Designing an antibody against a Paenibacillus DUF6794 protein

A phenylalanine on a target helix, ringed by light-chain side chains, is the landmark of this binding site. The target is a DUF6794 domain-containing protein from Paenibacillus, possibly just one domain of it, and the binder is an antibody Fv.

Target sequence: MRLRIDSLGGLIDYIIQNELTEKDKEFIVSIKESELIKLHFGLALYIRNNFELTDITKVPNLLKQYYDYKGIEKNSIGELFLHVDDISYDISIIIWERLRQLKA

Starting design: VH: QVQLVESGGVVVQPGGSLRLSCAASGFTISKYIMHWVRQAPGKGLEWVSLIMVNPSDIHYSDSVKGRFTISRDNSKNSLYLQMNSLRTEDTALYYCAKSQFDIEFGFWIDAWGQGTLVTVSS VL: QSVLTQPPSASGTPGQRVTISCSGSSADIEVLDINWYQHLPGTAPKLLIYSDNKRHSGVPDRFSGSKSGTSASLAISGLQSEDEADYYCAAYDIKDNIVFGGGTKLTVL

Backbone model:
């Protein structure tokens, strides 16, 4: 069963603090900007398989915060075009950036 | 011991339907990405479909999209492939396969079944 | 869409070193993890190499993988008669699909 964490910032904090080993964090930090597609096959896939990301009845606040992050008007886009791959990849990018800031 | 045992392969006419089964033992099927891969006579391996740990995350090759349905029954530790509108080019040995995953090393199939033969012929 | 190209055949004599290539576009091969499988007809396929160059448990160290630019390679040193098989490279592409190369039939002379 996938975990429900109904907050974008809360989900990101939870993953960094509770799901990633130190080896995982070191690997993620080592990814160069030109290699970010590696997040799609690794961290992003882990996220979309373990956390609820798209069900508006389960994570309405997460989705609202994600739309705000992307600059997408919820009414004009509609939830029909939301793809879990994009959400998980974007979360992975934020984690990658945050981990690099913490290391620095 | 990790084992995958496919069954259900038979001779069937074009336009027919068939359901393949794969019984898994030695691991919990719901914790892994599961695949169907096929090999037509005299040809190479061709990926057919996968189902992720998230069961709503399903992918098909273009050659079978709209005709085949992958599914999983966690209570029976089993994987299925429902094949509809079968064509002669679907004739192949069908393998059930399990992936490993690592955040650094990606995905790889680490276990395969023996295969079950589907023959589509008039 | 990713395409992985292998030579259809390769050969060697016992004791020799043989390499099998796997090529694609620079964007596909360079960033994708390449896996290698051995397939003896009549048996299940078997994992040899994952993540470009990591040997699966129980695979002899005479099997090795490498990747450079747009090409990946499987090398078999100290070739033995039981190495006669079909060999496939594979990748998990950016659209969550698996792509197999066309396969290479290795003959041990």
């Amino acid at each position: 069963m996938r975990l429900r964490i109904d907050s974008l910032g809360g989900l990101i904090d939870y993953i960094i603090q509770n799901e990633l080993t130190e080896k995982d964090k070191e690997f993620i930090v080592s990814i160069k900007e030109s290699e970010l597609i590696k997040l799609h096959f690794g961290l992003a896939l882990y996220i979309r398989n373990n956390f609820e990301l798209t069900d508006i009845t389960k994570v309405p606040n997460l989705l609202k915060q994600y739309y705000d992050y992307k600059g997408i008007e919820k009414n004009s886009i509609g939830e029909l075009f939301l793809h879990v791959d994009d959400i998980s990849y974007d979360i992975s990018i934020i984690i990658w950036e945050r981990l690099r800031q913490l290391k620095a | 011991q990790v084992q995958l045992v496919e069954s259900g392969g038979v001779v069937v006419q074009p336009g027919g339907s068939l359901r393949l089964s794969c019984a898994a033992s030695g691991f919990t099927i719901s914790k892994y990405i599961m695949h169907w891969v096929r090999q037509a006579p005299g040809k190479g391996l061709e990926w057919v479909s996968l189902i992720m740990v998230n069961p709503s995350d399903i992918h098909y090759s273009d050659s079978v999209k709209g005709r085949f349905t992958i599914s999983r029954d966690n209570s029976k530790n089993s994987l299925y492939l429902q094949m509809n509108s079968l064509r002669t080019e679907d004739t192949a040995l069908y393998y059930c396969a399990k992936s490993q995953f690592d955040i650094e090393f990606g995905f790889w199939i680490d276990a395969w079944g023996q295969g079950t033969l589907v023959t589509v012929s008039s | 869409q990713s395409v992985l190209t292998q030579p259809p055949s390769a050969s060697g004599t016992p004791g020799q070193r043989v390499t099998i290539s796997c090529s694609g576009s620079s964007a596909d091969i360079e960033v994708l993890d390449i896996n290698w499988y051995q397939h003896l007809p009549g048996t299940a396929p078997k994992l040899l190499i994952y993540s470009d160059n990591k040997r699966h448990s129980g695979v002899p160290d005479r099997f090795s993988g490498s990747k450079s630019g747009t090409s990946a390679s499987l090398a078999i040193s100290g070739l033995q008669s039981e190495d006669e098989a079909d060999y496939y490279c594979a990748a998990y592409d950016i659209k969550d699909n698996i792509v197999f190369g066309g396969g290479t039939k290795l003959t041990v002379l």

Every structure here is a model, and every verdict on binding is a prediction drawn from that model, not a measurement. Binder residues are marked HC (heavy chain) or LC (light chain), and unmarked residues belong to the target. Numbering runs sequentially along each chain rather than following an antibody scheme.

1. HC Val53, in CDR-H2, rests against Asn49 and makes a backbone hydrogen bond with it. Could HC V53K boost the binder's affinity for the target? Yes, it is predicted to boost binding, and this mutant becomes the running best. The lysine keeps both interactions and adds a hydrogen bond to Asn50, while LC Tyr92 gains contact with Leu45. A long side chain with a polar tip probably suits these asparagines, since valine's side chain cannot form hydrogen bonds.

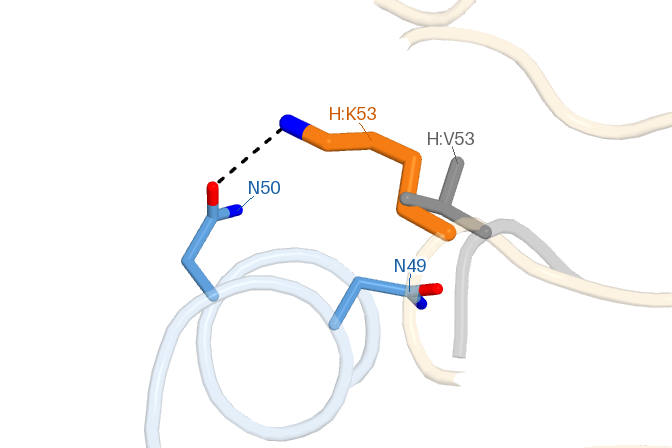
HC V53K, with the old side chain in gray, the new one in orange, and target residues Asn49 and Asn50 in blue. Throughout, dashed lines are the polar contacts of just the one model drawn; only those that persist from model to model count as bonds in the text.

2. HC Asp57, in CDR-H2, forms a salt bridge with Arg48 and lies near the like charge of Asp85. Does HC D57Q make this a weaker binder? Not weaker; it is predicted to be stronger, in fact, and the mutation is carried forward. The glutamine gives up the salt bridge and leans on Val84. HC Asn54 now hydrogen-bonds backbone to backbone with Asn49 and also bonds to the backbone of Phe51. HC Ile33 reaches Asn49, though LC Ile94 leaves Ile37 and Phe41. Relief of repulsion and a better-seated CDR-H2 plausibly outweigh the losses.

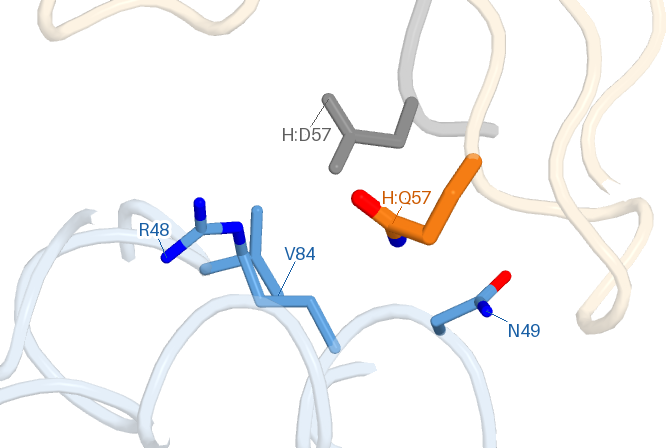
HC D57Q with target residues Arg48, Asn49 and Val84.

3. LC Val31, in CDR-L1, touches Ile37 and Phe41. How would you characterise the impact of LC V31Y on the bound state? Its modelled stability is about the same, so the running best stands. The tyrosine touches only Ile37, while LC Ile94 regains Phe41. The larger side chain seems to redistribute the packing without adding to it.

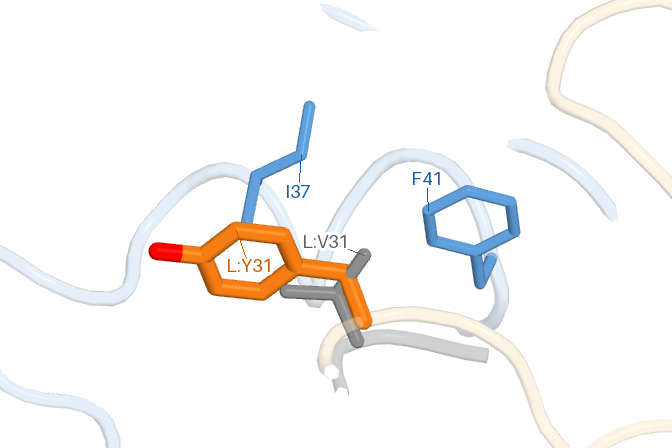
LC V31Y with target residues Ile37 and Phe41.

4. HC Met52 lies against Leu45 and Asn49, HC Asn54 bonds to the backbone of Asn49 and Phe51, and HC Glu104, in CDR-H3, touches Phe27. Can you tell whether HC M52R + N54Q + E104W damages the interface? Yes, predicted binding suffers greatly, and the mutant is dropped. The model finds no reliable placement for it, so there are no new contacts to read. Larger side chains may crowd a close fit, but no single mutation can be blamed.

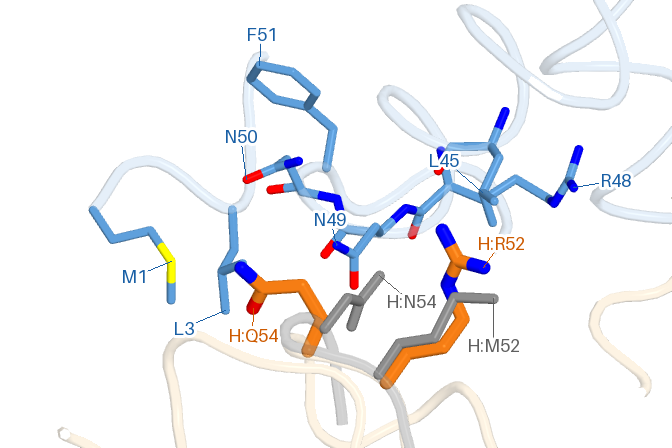
HC N54Q + M52R laid onto the earlier design's pose, near target residues Leu45, Arg48, Asn49 and Phe51.

5. LC Ile94, in CDR-L3, sits against His40 and makes a backbone hydrogen bond with it. Could LC I94L boost affinity? No, predicted binding stays level, and the running best is unchanged. The leucine preserves both interactions and also reaches Phe41. The site appears to accept either isomer, with no evident gain from the added contact.

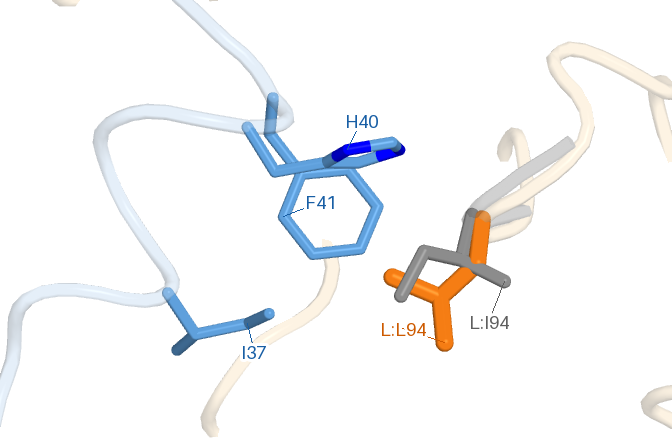
LC I94L with target residues Ile37, His40 and Phe41.

6. LC Asn97, in CDR-L3, has no lasting contact with the target. Might LC N97R make this a weaker binder? Not weaker, just about equivalent in the prediction, and the mutation is not kept. The arginine also fails to engage the target, which probably explains why its added charge matters so little.

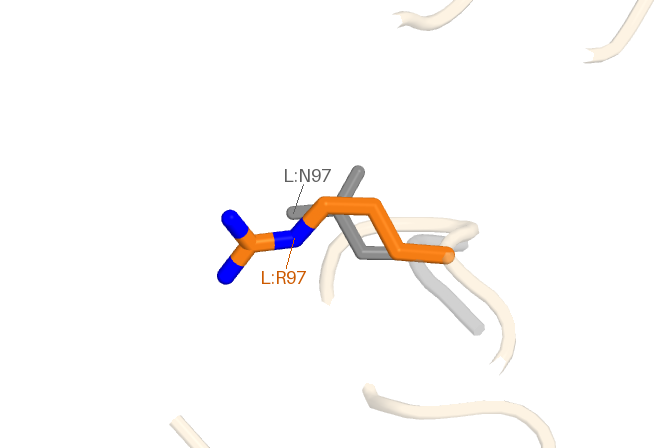
LC N97R, with no target residue close enough to be drawn.

7. HC Met52 lies across Leu45 and Asn49. What is the impact of HC M52L on the bound state? It is predicted to be destabilised, so the methionine stays. The leucine touches the same residues, but HC Ile33 loses Asn49 and HC Asn54 loses its hydrogen bond to the Phe51 backbone. Methionine's flexible, unbranched chain may let its neighbours settle in a way that branched leucine does not.

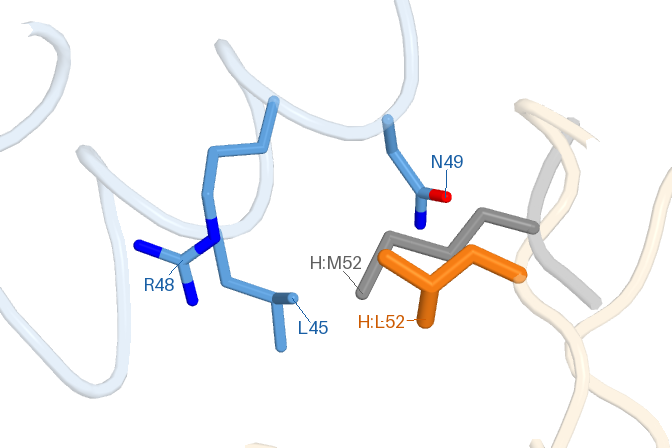
HC M52L with target residues Leu45, Arg48 and Asn49.

8. HC Ile103, in CDR-H3, nestles among Asp24, Phe27, Leu43 and Tyr46. Would HC I103L damage the interface? Yes, binding is expected to suffer, and the isoleucine is retained. The leucine loses Phe27 while keeping the other partners. Since these side chains match in size and are both hydrophobic, this largely nonpolar pocket seems sensitive to where the chain branches.

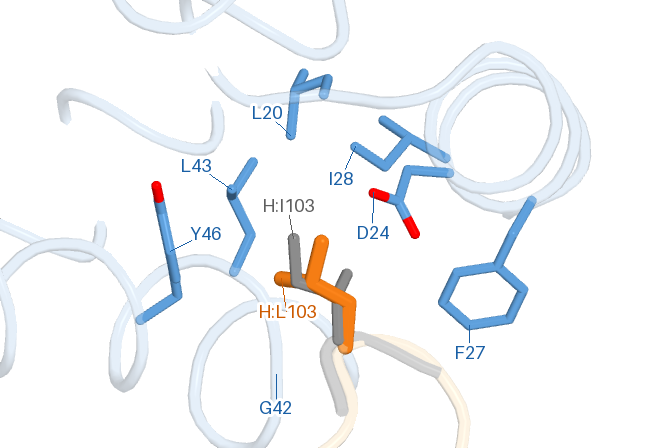
HC I103L among target residues including Asp24, Phe27, Leu43 and Tyr46.

9. LC Ile94 meets His40 through both packing and a backbone hydrogen bond. Could LC I94P boost affinity? No, it is predicted to reduce binding and is set aside. The hydrogen bond survives, but the proline rests on Phe41 instead of His40. LC Tyr92 loses both its packing against Phe41 and its hydrogen bond to that residue's backbone. Proline's rigid ring may reshape CDR-L3 unfavourably.

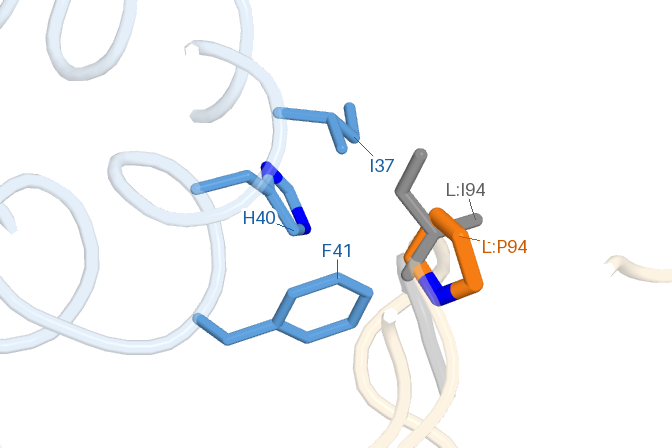
LC I94P with target residues Ile37, His40 and Phe41.

10. HC Gly106 grazes Phe41, LC Ile94 engages His40, and LC Asp96 forms a salt bridge with Arg48 close to Asp85. Does HC G106L + LC I94F + LC D96N make this a weaker binder? Yes, a far weaker one by prediction, and the running best stands. No dependable bound arrangement emerges. Added bulk around Phe41 and removal of the charge paired with Arg48 are both plausible causes, which this mutant cannot separate.

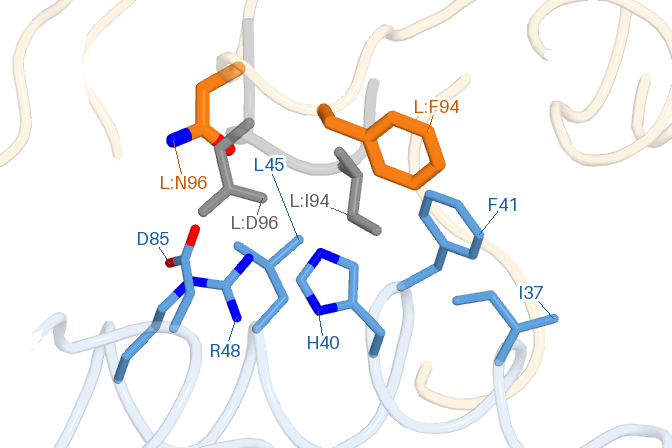
LC I94F + D96N near target residues His40, Phe41, Arg48 and Asp85.

11. HC Gln57 leans on Val84. How would you characterise the impact of HC Q57I on the bound state? The modelled complex is greatly destabilised, so the glutamine stays. The isoleucine contacts Arg2 and Asn49 instead of Val84. HC Asn54 loses its hydrogen bonds to the backbone of Asn49 and Phe51, and HC Ile33 parts from Asn49. A branched, nonpolar residue here apparently disturbs the seating of CDR-H2, so being uncharged is not enough.

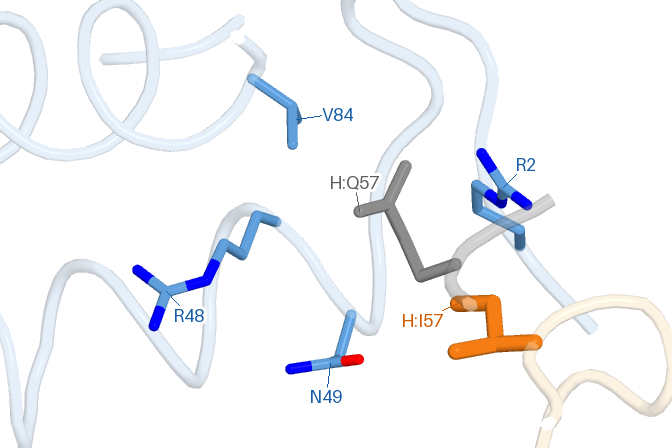
HC Q57I with target residues Arg2, Arg48, Asn49 and Val84.

12. HC Ile33, in CDR-H1, touches Asn49, HC Asn54 bonds to the backbone of Asn49 and Phe51, and HC Glu104 rests on Phe27. Can you tell whether HC I33V + N54H + E104N damages the interface? Yes, computed binding suffers badly, and none of these mutations is kept. The binder can no longer be placed with confidence. Histidine may be unable to reproduce the hydrogen bonds of HC Asn54, although the other mutations could matter as much.

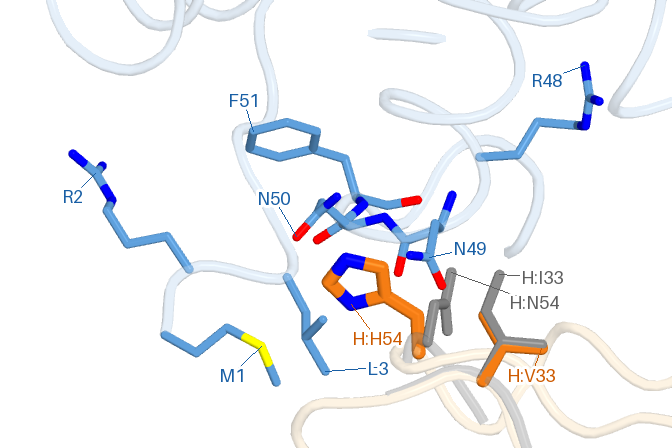
HC N54H + I33V laid onto the earlier design's pose, near target residues Arg48, Asn49, Asn50 and Phe51.

13. HC Pro55 brushes Leu3, HC Ser56 hydrogen-bonds to Glu52, and HC Glu104 contacts Phe27. Could HC P55N + S56G + E104S boost affinity? No, predicted binding falls sharply, and the mutant is discarded. Its position on the target is too uncertain to assign contacts. Removing proline and adding glycine may loosen CDR-H2, and the hydroxyl of HC Ser56 is gone, but the shorter side chain in CDR-H3 may also contribute.

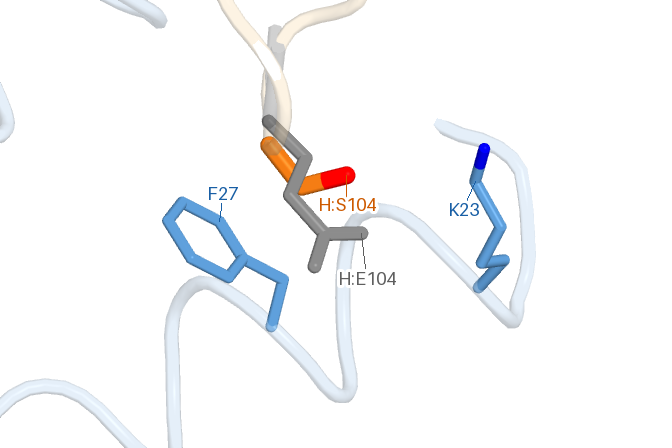
HC E104S with target residues Lys23 and Phe27.

14. HC Phe107, in CDR-H3, touches Leu45, LC Leu32, in CDR-L1, touches Phe41, and LC Ile94 engages His40. Might HC F107L + LC L32M + LC I94L make this a weaker binder? Not weaker; the prediction is for stronger binding, and this mutant becomes the running best. HC Leu107 and LC Met32 keep their predecessors' partners, while LC Leu94 lies against His40 and Phe41 without the backbone hydrogen bond. HC Met52 gains Arg48 and HC Ile103 gains Gly42, although LC Tyr92 lets go of Phe41. The hydrophobic centre probably repacks more comfortably. LC I94L was neutral alone, which points to the other mutations or to the combination.

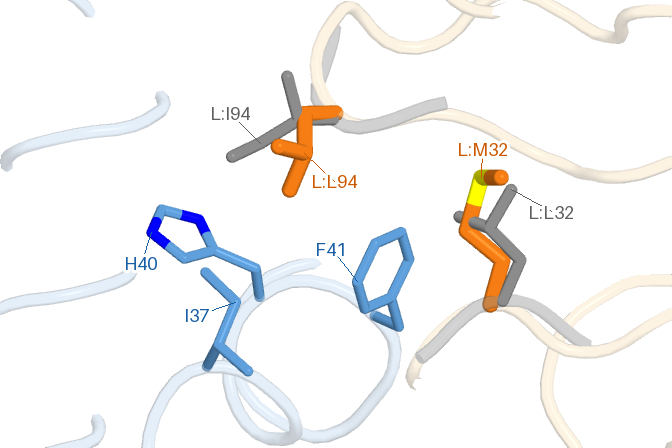
LC I94L + L32M with target residues Ile37, His40 and Phe41.

15. LC Val31 contacts Ile37 and Phe41, whereas HC Ile29, in CDR-H1, and LC His56, in CDR-L2, have no consistent partner on the target. What does HC I29V + LC V31Y + LC H56P do to the bound state? Its predicted stability is essentially unaltered, and the running best stands. The tyrosine keeps valine's partners and adds Glu35 and Lys38, while the other new residues remain out of contact. Touching these flexible, charged side chains may be worth little.

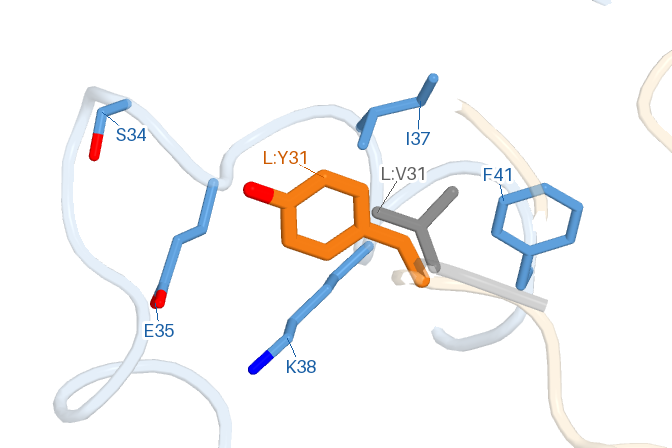
LC V31Y near target residues Glu35, Ile37, Lys38 and Phe41.

16. HC Ile33 touches Asn49, and HC Phe101, in CDR-H3, covers Gly42, Leu45 and Tyr46. HC Glu104 rests on Phe27 and now also forms a salt bridge with Lys23. Would HC I33L + F101L + E104L damage the interface? No, binding is expected to hold, though the mutant is not adopted. HC Leu33 only skims Asn49, HC Leu101 meets Leu45, Tyr46 and Asn49, and HC Leu104 meets Asp24 and Phe27. The salt bridge disappears, and HC Ile103 loses Phe27 and Gly42. New packing may offset these losses.

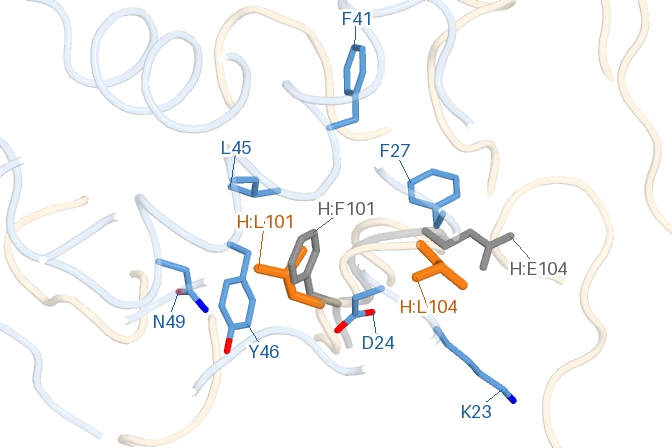
HC F101L + E104L near target residues Lys23, Asp24, Phe27, Leu45, Tyr46 and Asn49.

17. LC Val31 still sits against Ile37 and Phe41. Could LC V31Y alone boost the affinity of the present running best? No, predicted binding stays level, and the valine remains. The tyrosine again spans Glu35, Ile37, Lys38 and Phe41, while HC Ile103 loses Gly42. As in the other mutants carrying it, a large ring at this edge of the site seems tolerated but unrewarded.

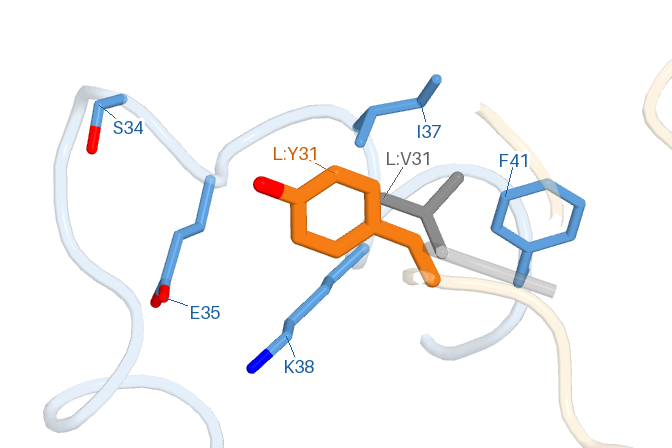
LC V31Y with target residues Ser34, Glu35, Ile37, Lys38 and Phe41.

The best design overall is mutant 14, which carries HC V53K + D57Q + F107L and LC L32M + I94L. It is predicted to bind far better than the starting design, and its interface is modelled with confidence.

Final design: VH: QVQLVESGGVVVQPGGSLRLSCAASGFTISKYIMHWVRQAPGKGLEWVSLIMKNPSQIHYSDSVKGRFTISRDNSKNSLYLQMNSLRTEDTALYYCAKSQFDIEFGLWIDAWGQGTLVTVSS VL: QSVLTQPPSASGTPGQRVTISCSGSSADIEVMDINWYQHLPGTAPKLLIYSDNKRHSGVPDRFSGSKSGTSASLAISGLQSEDEADYYCAAYDLKDNIVFGGGTKLTVL

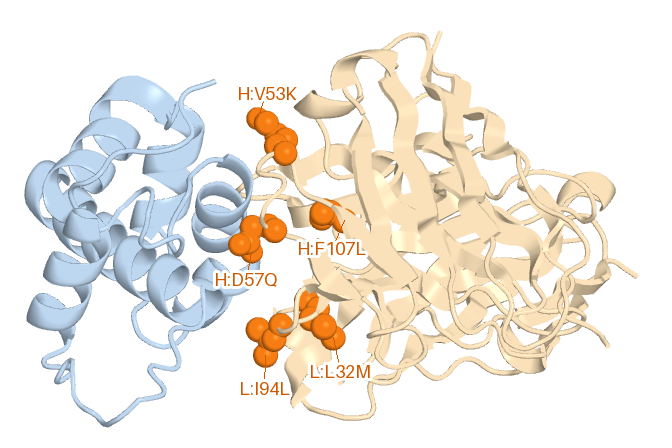
The whole final complex, with the target in pale blue, the binder in pale orange, and side chains that differ from the start as orange spheres.

The predictions favour a binder that covers the helical surface around Phe41 and Leu45 with well-fitted hydrophobic side chains. LC Val31, LC Met32 and LC Leu94 surround Phe41, while HC Met52, HC Phe101, HC Leu107 and LC Tyr92 gather on Leu45. HC Ile103 fills the pocket beside Phe27, Leu43 and Tyr46. Shape appears to count as well as hydrophobicity, since methionine at HC 52 and isoleucine at HC 103 are each preferred to leucine.

Along the stretch from Asn49 to Glu52, the predictions favour hydrogen-bonding partners in CDR-H2, supplied here by HC Lys53, HC Asn54 and HC Ser56. At HC 57, near Val84 and Asp85, neutral, polar glutamine is preferred to aspartate and strongly preferred to isoleucine. Arg48 keeps an acidic partner in LC Asp96, whose worth is never tested alone, while the salt bridge from HC Glu104 to Lys23 appears replaceable in at least one combination.

The models offer no reward for tyrosine at LC 31 or arginine at LC 97. They argue against proline at LC 94, against added bulk near Phe41 combined with loss of the LC Asp96 charge, and most consistently against mutants that replace HC Asn54 or unsettle its hydrogen bonds to the target's backbone.